Q: What are the two sequences?

A: The target, an SsgA family sporulation and cell division regulator from Kitasatospora, is: MRFLDLPDEGVRIDARVPMDLACGLGLEVRLQVGLAYRADDPMVLRLTFDMAGPADEAPVTWVISRELLLDGLDAPTGEGDVHVRPDGTDPDVLRIILRAPTGTAELRAPAPAVHAVLLRSDRLVPFGEEFSAESLERELALLLQSTEG

The starting design, a 75-residue minibinder, is: MSREERKTQRDQYESAYVEMFKRLAKKYGREEAIRMLLEYYERMKEYYREELGINPEELLADVLELIAEVIEAEQ

The two are predicted to dock like this:
């Protein structure tokens, strides 16, 4: 096993998915949400919001369990700050509910697009293999690389 | 929405660890689940520190406390 088997540039996904953010009073705002996955942070997927505002403000980022997001495609899933569920009426809509000290945000996402990102992430690190012995062997091989070929 | 986000991000990782503990414990048992998560944490801790600005020792302490609470609630 070689250190070059884990190149940063070949082991990430960056997708942009249009979603509707619920604003209260029945109003929705369409925005582009970044969905990012990195093989070197395999347990989680990142959602990043490009909010309209001052150009020097940092975008909002949420870290979500990848498996929670996958399970939420089929049934209400989550506890605490992140809840993911099917719309219940429209099978093409996934609802992502994010609770922060500043308030609750609800995103309505195209379920097929989110699923596609998860399938792409599965090709990088298969679900269930985030903790595998093969991952441990890869890390050990990197540590021993200077003495063994 | 800046300084509070980093603290919130640590909470989000804590939740992900607890969620995975429940899944791994169901499949492999509690002792093995904890061992697997600790090994994963060891691989990830410098990433948390260097790239995310999260104190990994504080993260682990909070995760272990939450896992202990989950175990206590099941008794």
């Amino acid at each position: 096993m070689r250190f070059l088997d884990l190149p940063d540039e070949g082991v990430r996904i960056d997708a942009r998915v249009p979603m509707d953010l619920a604003c209260g009073l029945g109003l929705e705002v369409r925005l582009q949400v970044g969905l990012a996955y990195r093989a070197d942070d395999p347990m989680v997927l990142r959602l990043t919001f490009d909010m309209a505002g001052p150009a020097d403000e940092a975008p909002v980022t949420w870290v979500i369990s990848r498996e929670l997001l996958l399970d939420g495609l089929d049934a209400p899933t989550g506890e605490g700050d992140v809840h993911v569920r099917p719309d219940g009426t429209d099978p093409d809509v996934l609802r992502i509910i994010l609770r922060a000290p500043t308030g609750t945000a609800e995103l309505r996402a195209p379920a097929p697009a989110v699923h596609a990102v998860l399938l792409r992430s599965d090709r990088l690190v298969p679900f269930g293999e985030e903790f595998s012995a093969e991952s441990l062997e890869r890390e050990l091989a990197l540590l021993l690389q200077s003495t063994e070929g | 929405m800046s300084r509070e986000e980093r603290k919130t991000q640590r909470d989000q990782y804590e939740s992900a660890y607890v969620e995975m503990f429940k899944r791994l414990a169901k499949k492999y048992g509690r002792e093995e689940a904890i061992r697997m998560l600790l090994e994963y944490y060891e691989r990830m801790k410098e990433y948390y520190r260097e790239e995310l600005g999260i104190n990994p020792e504080e993260l682990l302490a909070d995760v272990l406390e939450l896992i202990a609470e989950v175990i206590e609630a099941e008794q």

Q: Where do they meet?

A: Two binder helices lie against the target's D41–M43 loop, the strand around V63, the helix carrying E67 and the loop around F131. All structures and outcomes here come from a model's predictions, not from measurements. Each mutant of the binder is compared with the parent, the best design so far.

Q: What does A16F/Y40H do? A16 touches target M43 and S65, while Y40 lies against target P42, M43 and F131 and hydrogen-bonds to the M43 backbone.

A: It ranks far worse, and the model cannot place it reliably. Phenylalanine may crowd position 16, or histidine may cover the hydrophobic patch poorly.

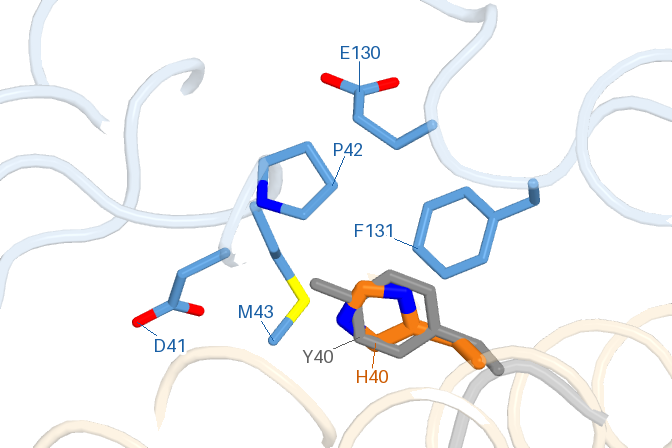
Y40H overlaid on the parent's pose near target P42, M43 and F131, with the old side chain gray, the new one orange and target residues blue. In every panel, a dashed line is a polar contact in that particular model; a bond that most other predictions lack is treated as absent in the text.

Q: And Y13I/M20Y/Y40M? Besides Y40, this changes Y13, which hydrogen-bonds to target D41 and R46, and M20, which touches target M43, E67 and F131.

A: The predicted loss is large, with no dependable pose. Two aromatic contacts go while position 20 gains bulk, and any of these could be responsible.

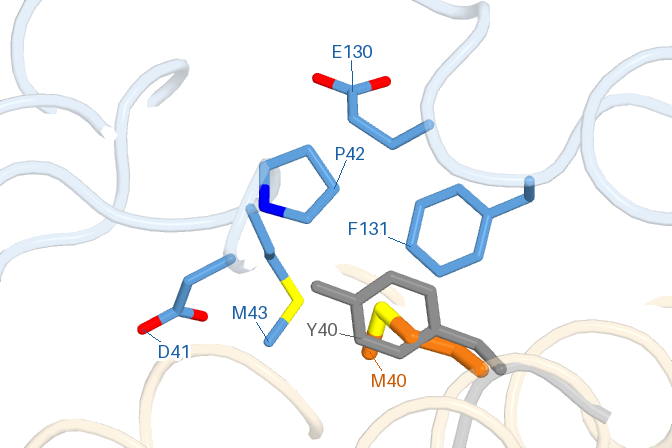
Y40M overlaid on the parent's pose near target P42, M43 and F131.

Q: What about Y13L alone? Along with its hydrogen bonds, Y13 rests on target D41, V44 and V63.

A: By the model, it is far less likely to bind, and its placement is uncertain. Leucine has neither the ring nor the hydroxyl, so it probably cannot satisfy that charged pair.

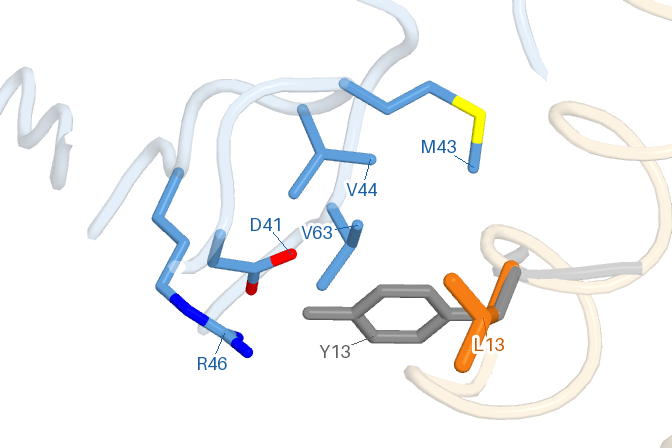
Y13L overlaid on the parent's pose near target D41, V44 and R46.

Q: M44 leans on target D41. How does M44L fare?

A: It is computed to be strongly unfavorable, leaving no trustworthy pose. That one contact hardly explains it, though a branched side chain may fit less well than flexible methionine.

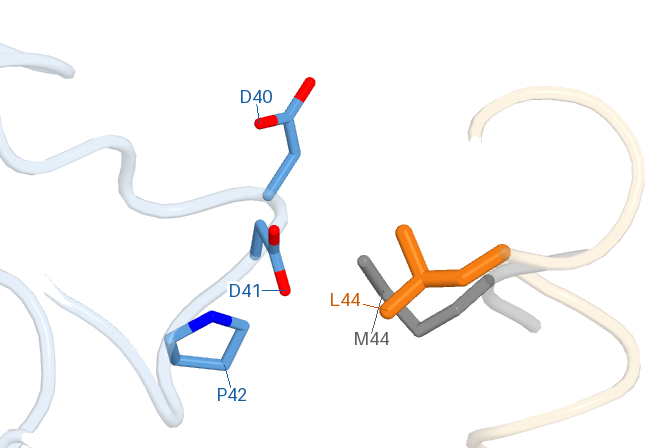
M44L beside target D40, D41 and P42.

Q: Does E5R/Q9E/M44G change things? E5 has no lasting contact, Q9 hydrogen-bonds to target R46, and M44 meets target D41.

A: It ranks much worse and has no reliable pose. Glycine removes packing and can weaken a helix, but the two charge changes may also contribute.

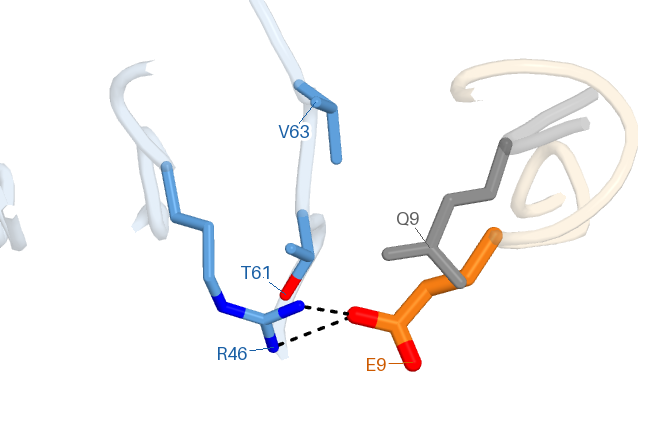
Q9E beside target R46, T61 and V63.

Q: What of Q12L/E39P? Q12 touches target W62 and hydrogen-bonds to the target's V63 backbone, while E39 makes no steady contact.

A: This is a large predicted loss, without a convincing pose. Leucine cannot make that hydrogen bond, and proline may disrupt the second helix.

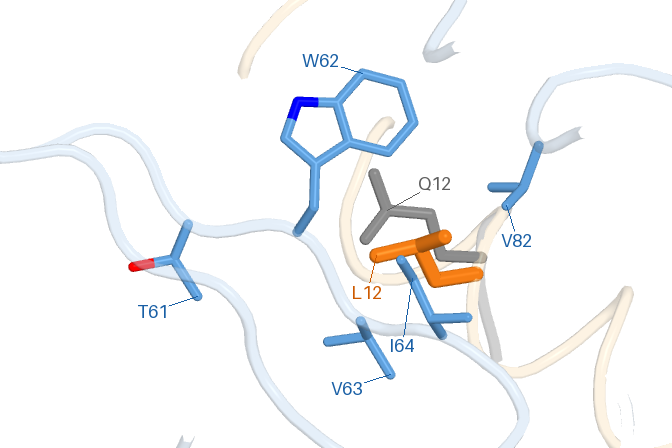
Q12L overlaid on the parent's pose near target W62, V63 and I64.

Q: L24 sits against target F131. What happens with L24Q?

A: It ranks better and becomes the parent. Q24 still touches F131 and adds a hydrogen bond to the target's G128 backbone, which plausibly suits an exposed loop. The pose also shifts, bringing binder T8 against target W62 and D81, so the gain may not be purely local.

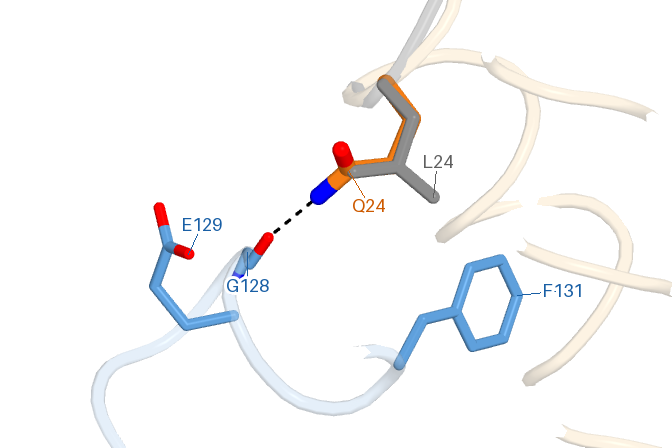
L24Q near target G128, E129 and F131, with the old binder overlaid on the new pose.

Q: And Q12N? Q12 now touches target V63, I64 and V82 and hydrogen-bonds to the backbone at target S65 and E79.

A: The mutation is computed to be unfavorable. N12 reaches only V63, through packing and a backbone hydrogen bond. Asparagine seems too short to bridge the two target segments.

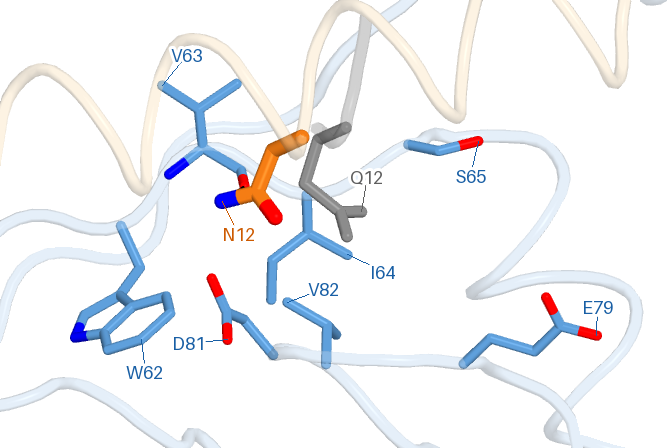
Q12N among target V63, I64, S65 and E79.

Q: Y40 now lies on target P42, M43, E130 and F131. How does Y40F compare?

A: It ranks about level, so the parent keeps tyrosine. F40 touches the same residues, suggesting that the ring matters here and the hydroxyl is dispensable.

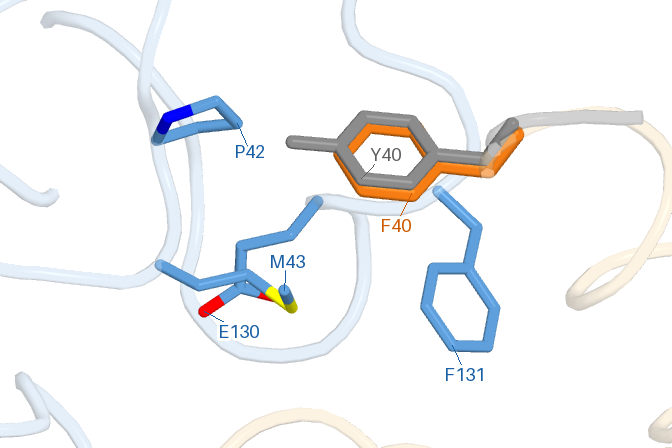
Y40F against target P42, M43, E130 and F131.

Q: What about K27A/L37A/R43N? K27 grazes target E129, L37 touches target F131, and R43 hydrogen-bonds to the F131 backbone and forms a salt bridge with target E134.

A: The model finds it much less likely to bind and settles on no pose. Removing two positive charges near an acidic loop could hurt, as could thinner packing around F131.

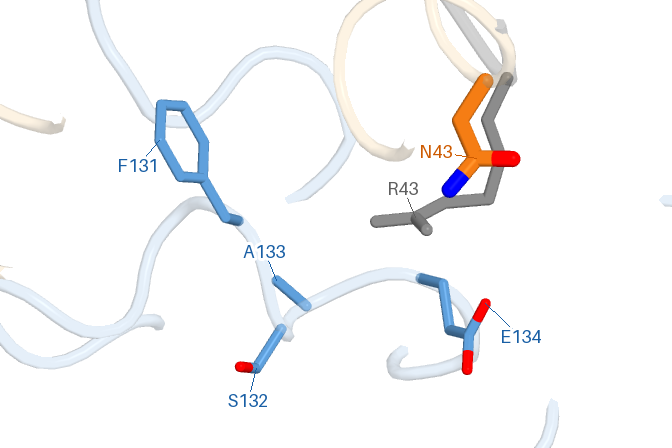
R43N overlaid on the parent's pose near target F131 and E134.

Q: And M20A/R23Y/L37V? M20 touches target G128, E130 and F131, R23 forms a salt bridge with target E67, and L37 meets target F131.

A: It ranks far below the parent, with no reliable placement. The salt bridge is removed and two side chains beside F131 shrink, but their effects cannot be separated here.

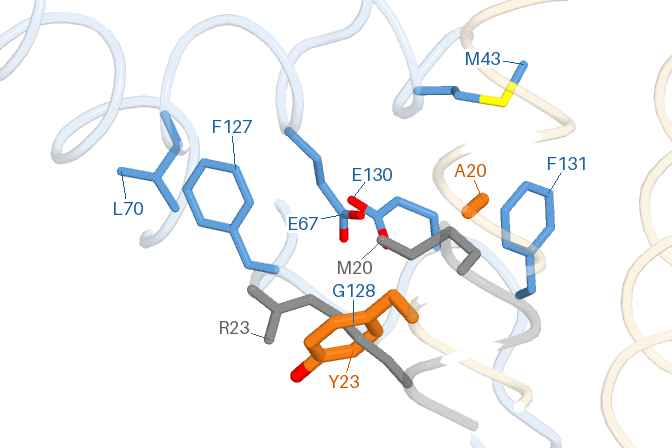
M20A and R23Y near target E67, G128 and F131.

Q: K7 has no regular contact, and M44 rests on target D41. What does K7R/M44V do?

A: It brings a large predicted loss and no credible pose. Valine is the likelier cause, since K7R is conservative and M44L also fares badly.

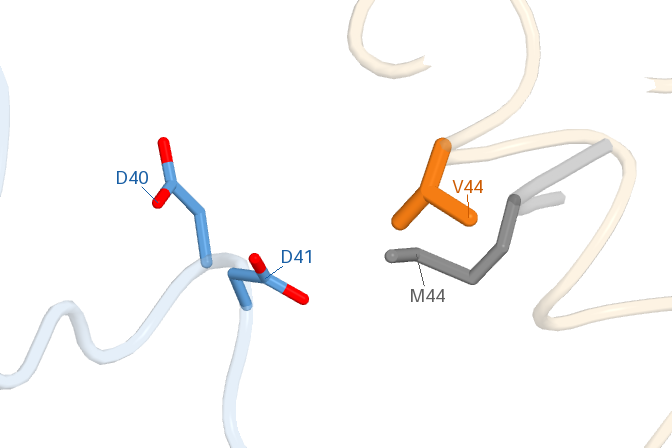
M44V beside target D40 and D41.

Q: What about T8R/M20A? T8 touches target W62 and hydrogen-bonds to target D81, while M20 lies on target G128, E130 and F131.

A: This ranks far better, and both mutations enter the parent. R8 lies against W62 and D81, where a long, positive side chain may suit an aromatic ring beside an acid. A20 touches only F131, and binder R23 and Q24 now pack against G128, perhaps because the loop has more room. Neither mutation can take sole credit, but M20A is evidently not enough to explain the loss in M20A/R23Y/L37V.

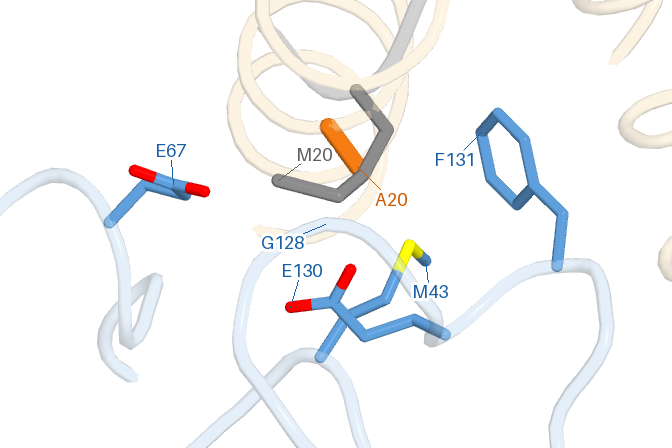
M20A near target G128, E130 and F131.

Q: How does D11T/S15Y/A16S fare? D11 sits near the like charge of target D81, S15 grazes target S65, and A16 touches target M43 and S65.

A: It is a predicted gain, and all three carry forward. T11 only brushes target E79 and G80. Y15 spreads over target S65, E67, L68, T77 and E79 and hydrogen-bonds to target D71, while S16 hydrogen-bonds to S65 and the M43 backbone. Relieved repulsion, wider packing and the new hydrogen bonds could each help.

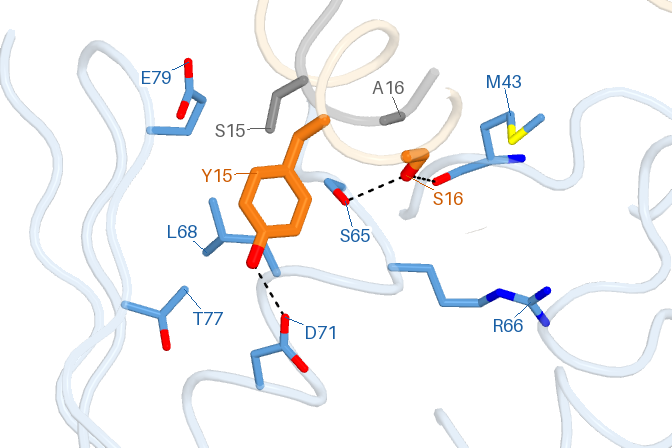
S15Y and A16S near target M43, S65, L68 and D71.

Q: A20 touches target F131. What does A20Y do?

A: It is computed to be highly unfavorable, with no dependable pose. A rigid ring probably crowds a space that accepts alanine or flexible methionine.

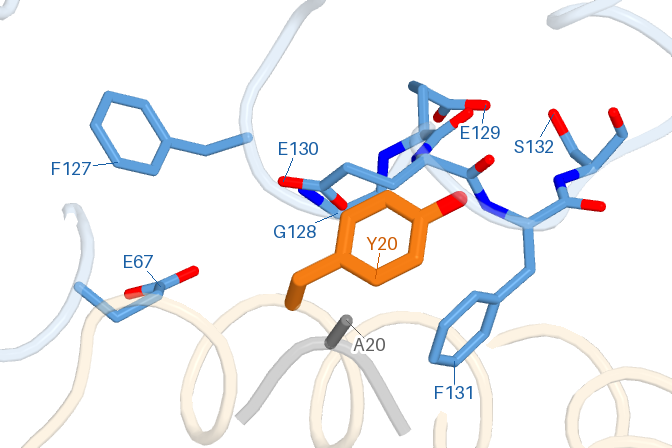
A20Y overlaid on the parent's pose near target G128, E130 and F131.

Q: And S16A, given that S16 hydrogen-bonds to target S65 and the target's M43 backbone?

A: The ranking is essentially unchanged, and serine stays. A16 still touches M43 without either hydrogen bond, so the earlier gain probably owes more to Y15, T11 or both.

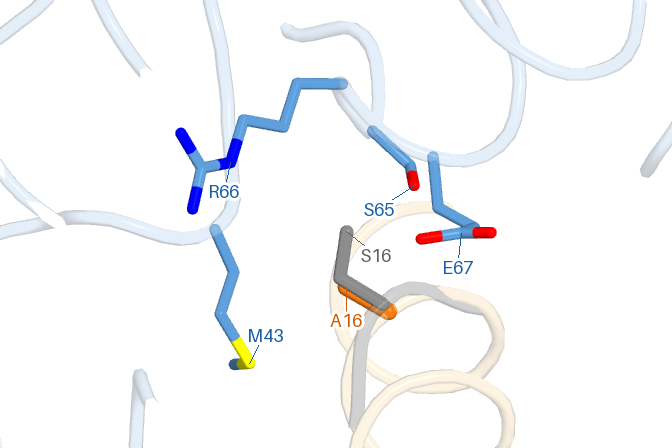
S16A beside target M43 and S65.

Q: What about Y13F/S16G? Y13 hydrogen-bonds to target D41 and R46, and S16 to target M43 and S65.

A: It ranks far worse, and the model cannot position it with confidence. Since the serine's hydrogen bonds appear dispensable, suspicion falls on the missing tyrosine hydroxyl or on glycine loosening the helix.

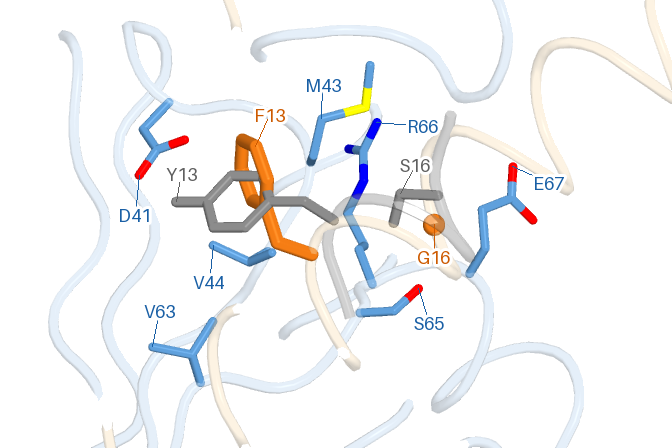
Y13F and S16G overlaid on the parent's pose near target D41, M43 and S65.

Q: Q12 touches target V63, I64, S65 and V82, with backbone hydrogen bonds at target S65 and E79. How does Q12I compare?

A: It is less likely to bind, by the model. I12 keeps the packing but loses both hydrogen bonds, and binder Y15 loses its bond to target D71. Hydrophobic contact apparently cannot replace the amide.

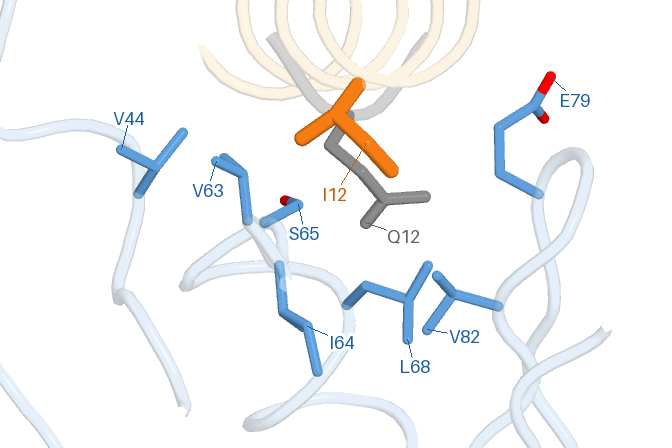
Q12I among target V63, I64, S65, E79 and V82.

Q: Which design comes out best?

A: The one carrying T8R/D11T/S15Y/A16S/M20A/L24Q, which ranks far above the start and has a confidently predicted interface: MSREERKRQRTQYEYSYVEAFKRQAKKYGREEAIRMLLEYYERMKEYYREELGINPEELLADVLELIAEVIEAEQ

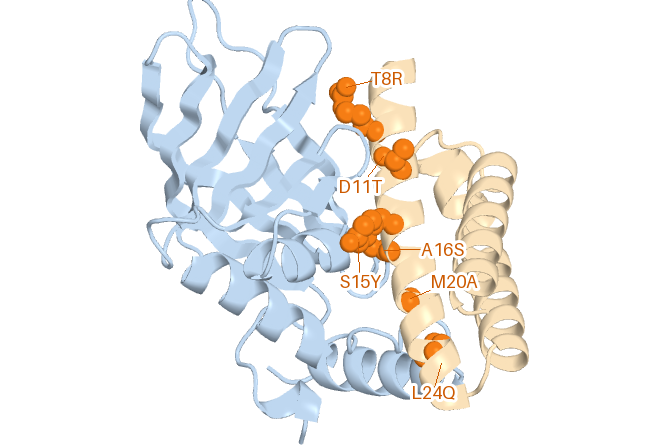
The final complex, with the target pale blue, the binder pale orange and side chains that differ from the start as orange spheres.

Q: What does this target want from a binder?

A: The predictions favor polar side chains that reach specific partners: glutamine at 12 for the target's S65 and E79 backbone, tyrosine at 13 for target D41 and R46, and glutamine at 24 for the target's G128 backbone. They favor an aromatic ring at 40 over target P42, M43 and F131, with small residues at 16 and 20. Arginine at 8, threonine at 11 and tyrosine at 15 also belong to the best design, though their support, like that for alanine at 20, comes from combined mutations.

Binder R23, L37 and Y47 hold their contacts with target E67, F131 and D41, respectively, but are never changed alone. Methionine at 44 appears worth keeping, even without a steady contact in the final pose. The predictions argue against tyrosine at 20, a shorter or nonpolar residue at 12 and leucine at 13 or 44, and, less directly, against glycine or proline within the helices.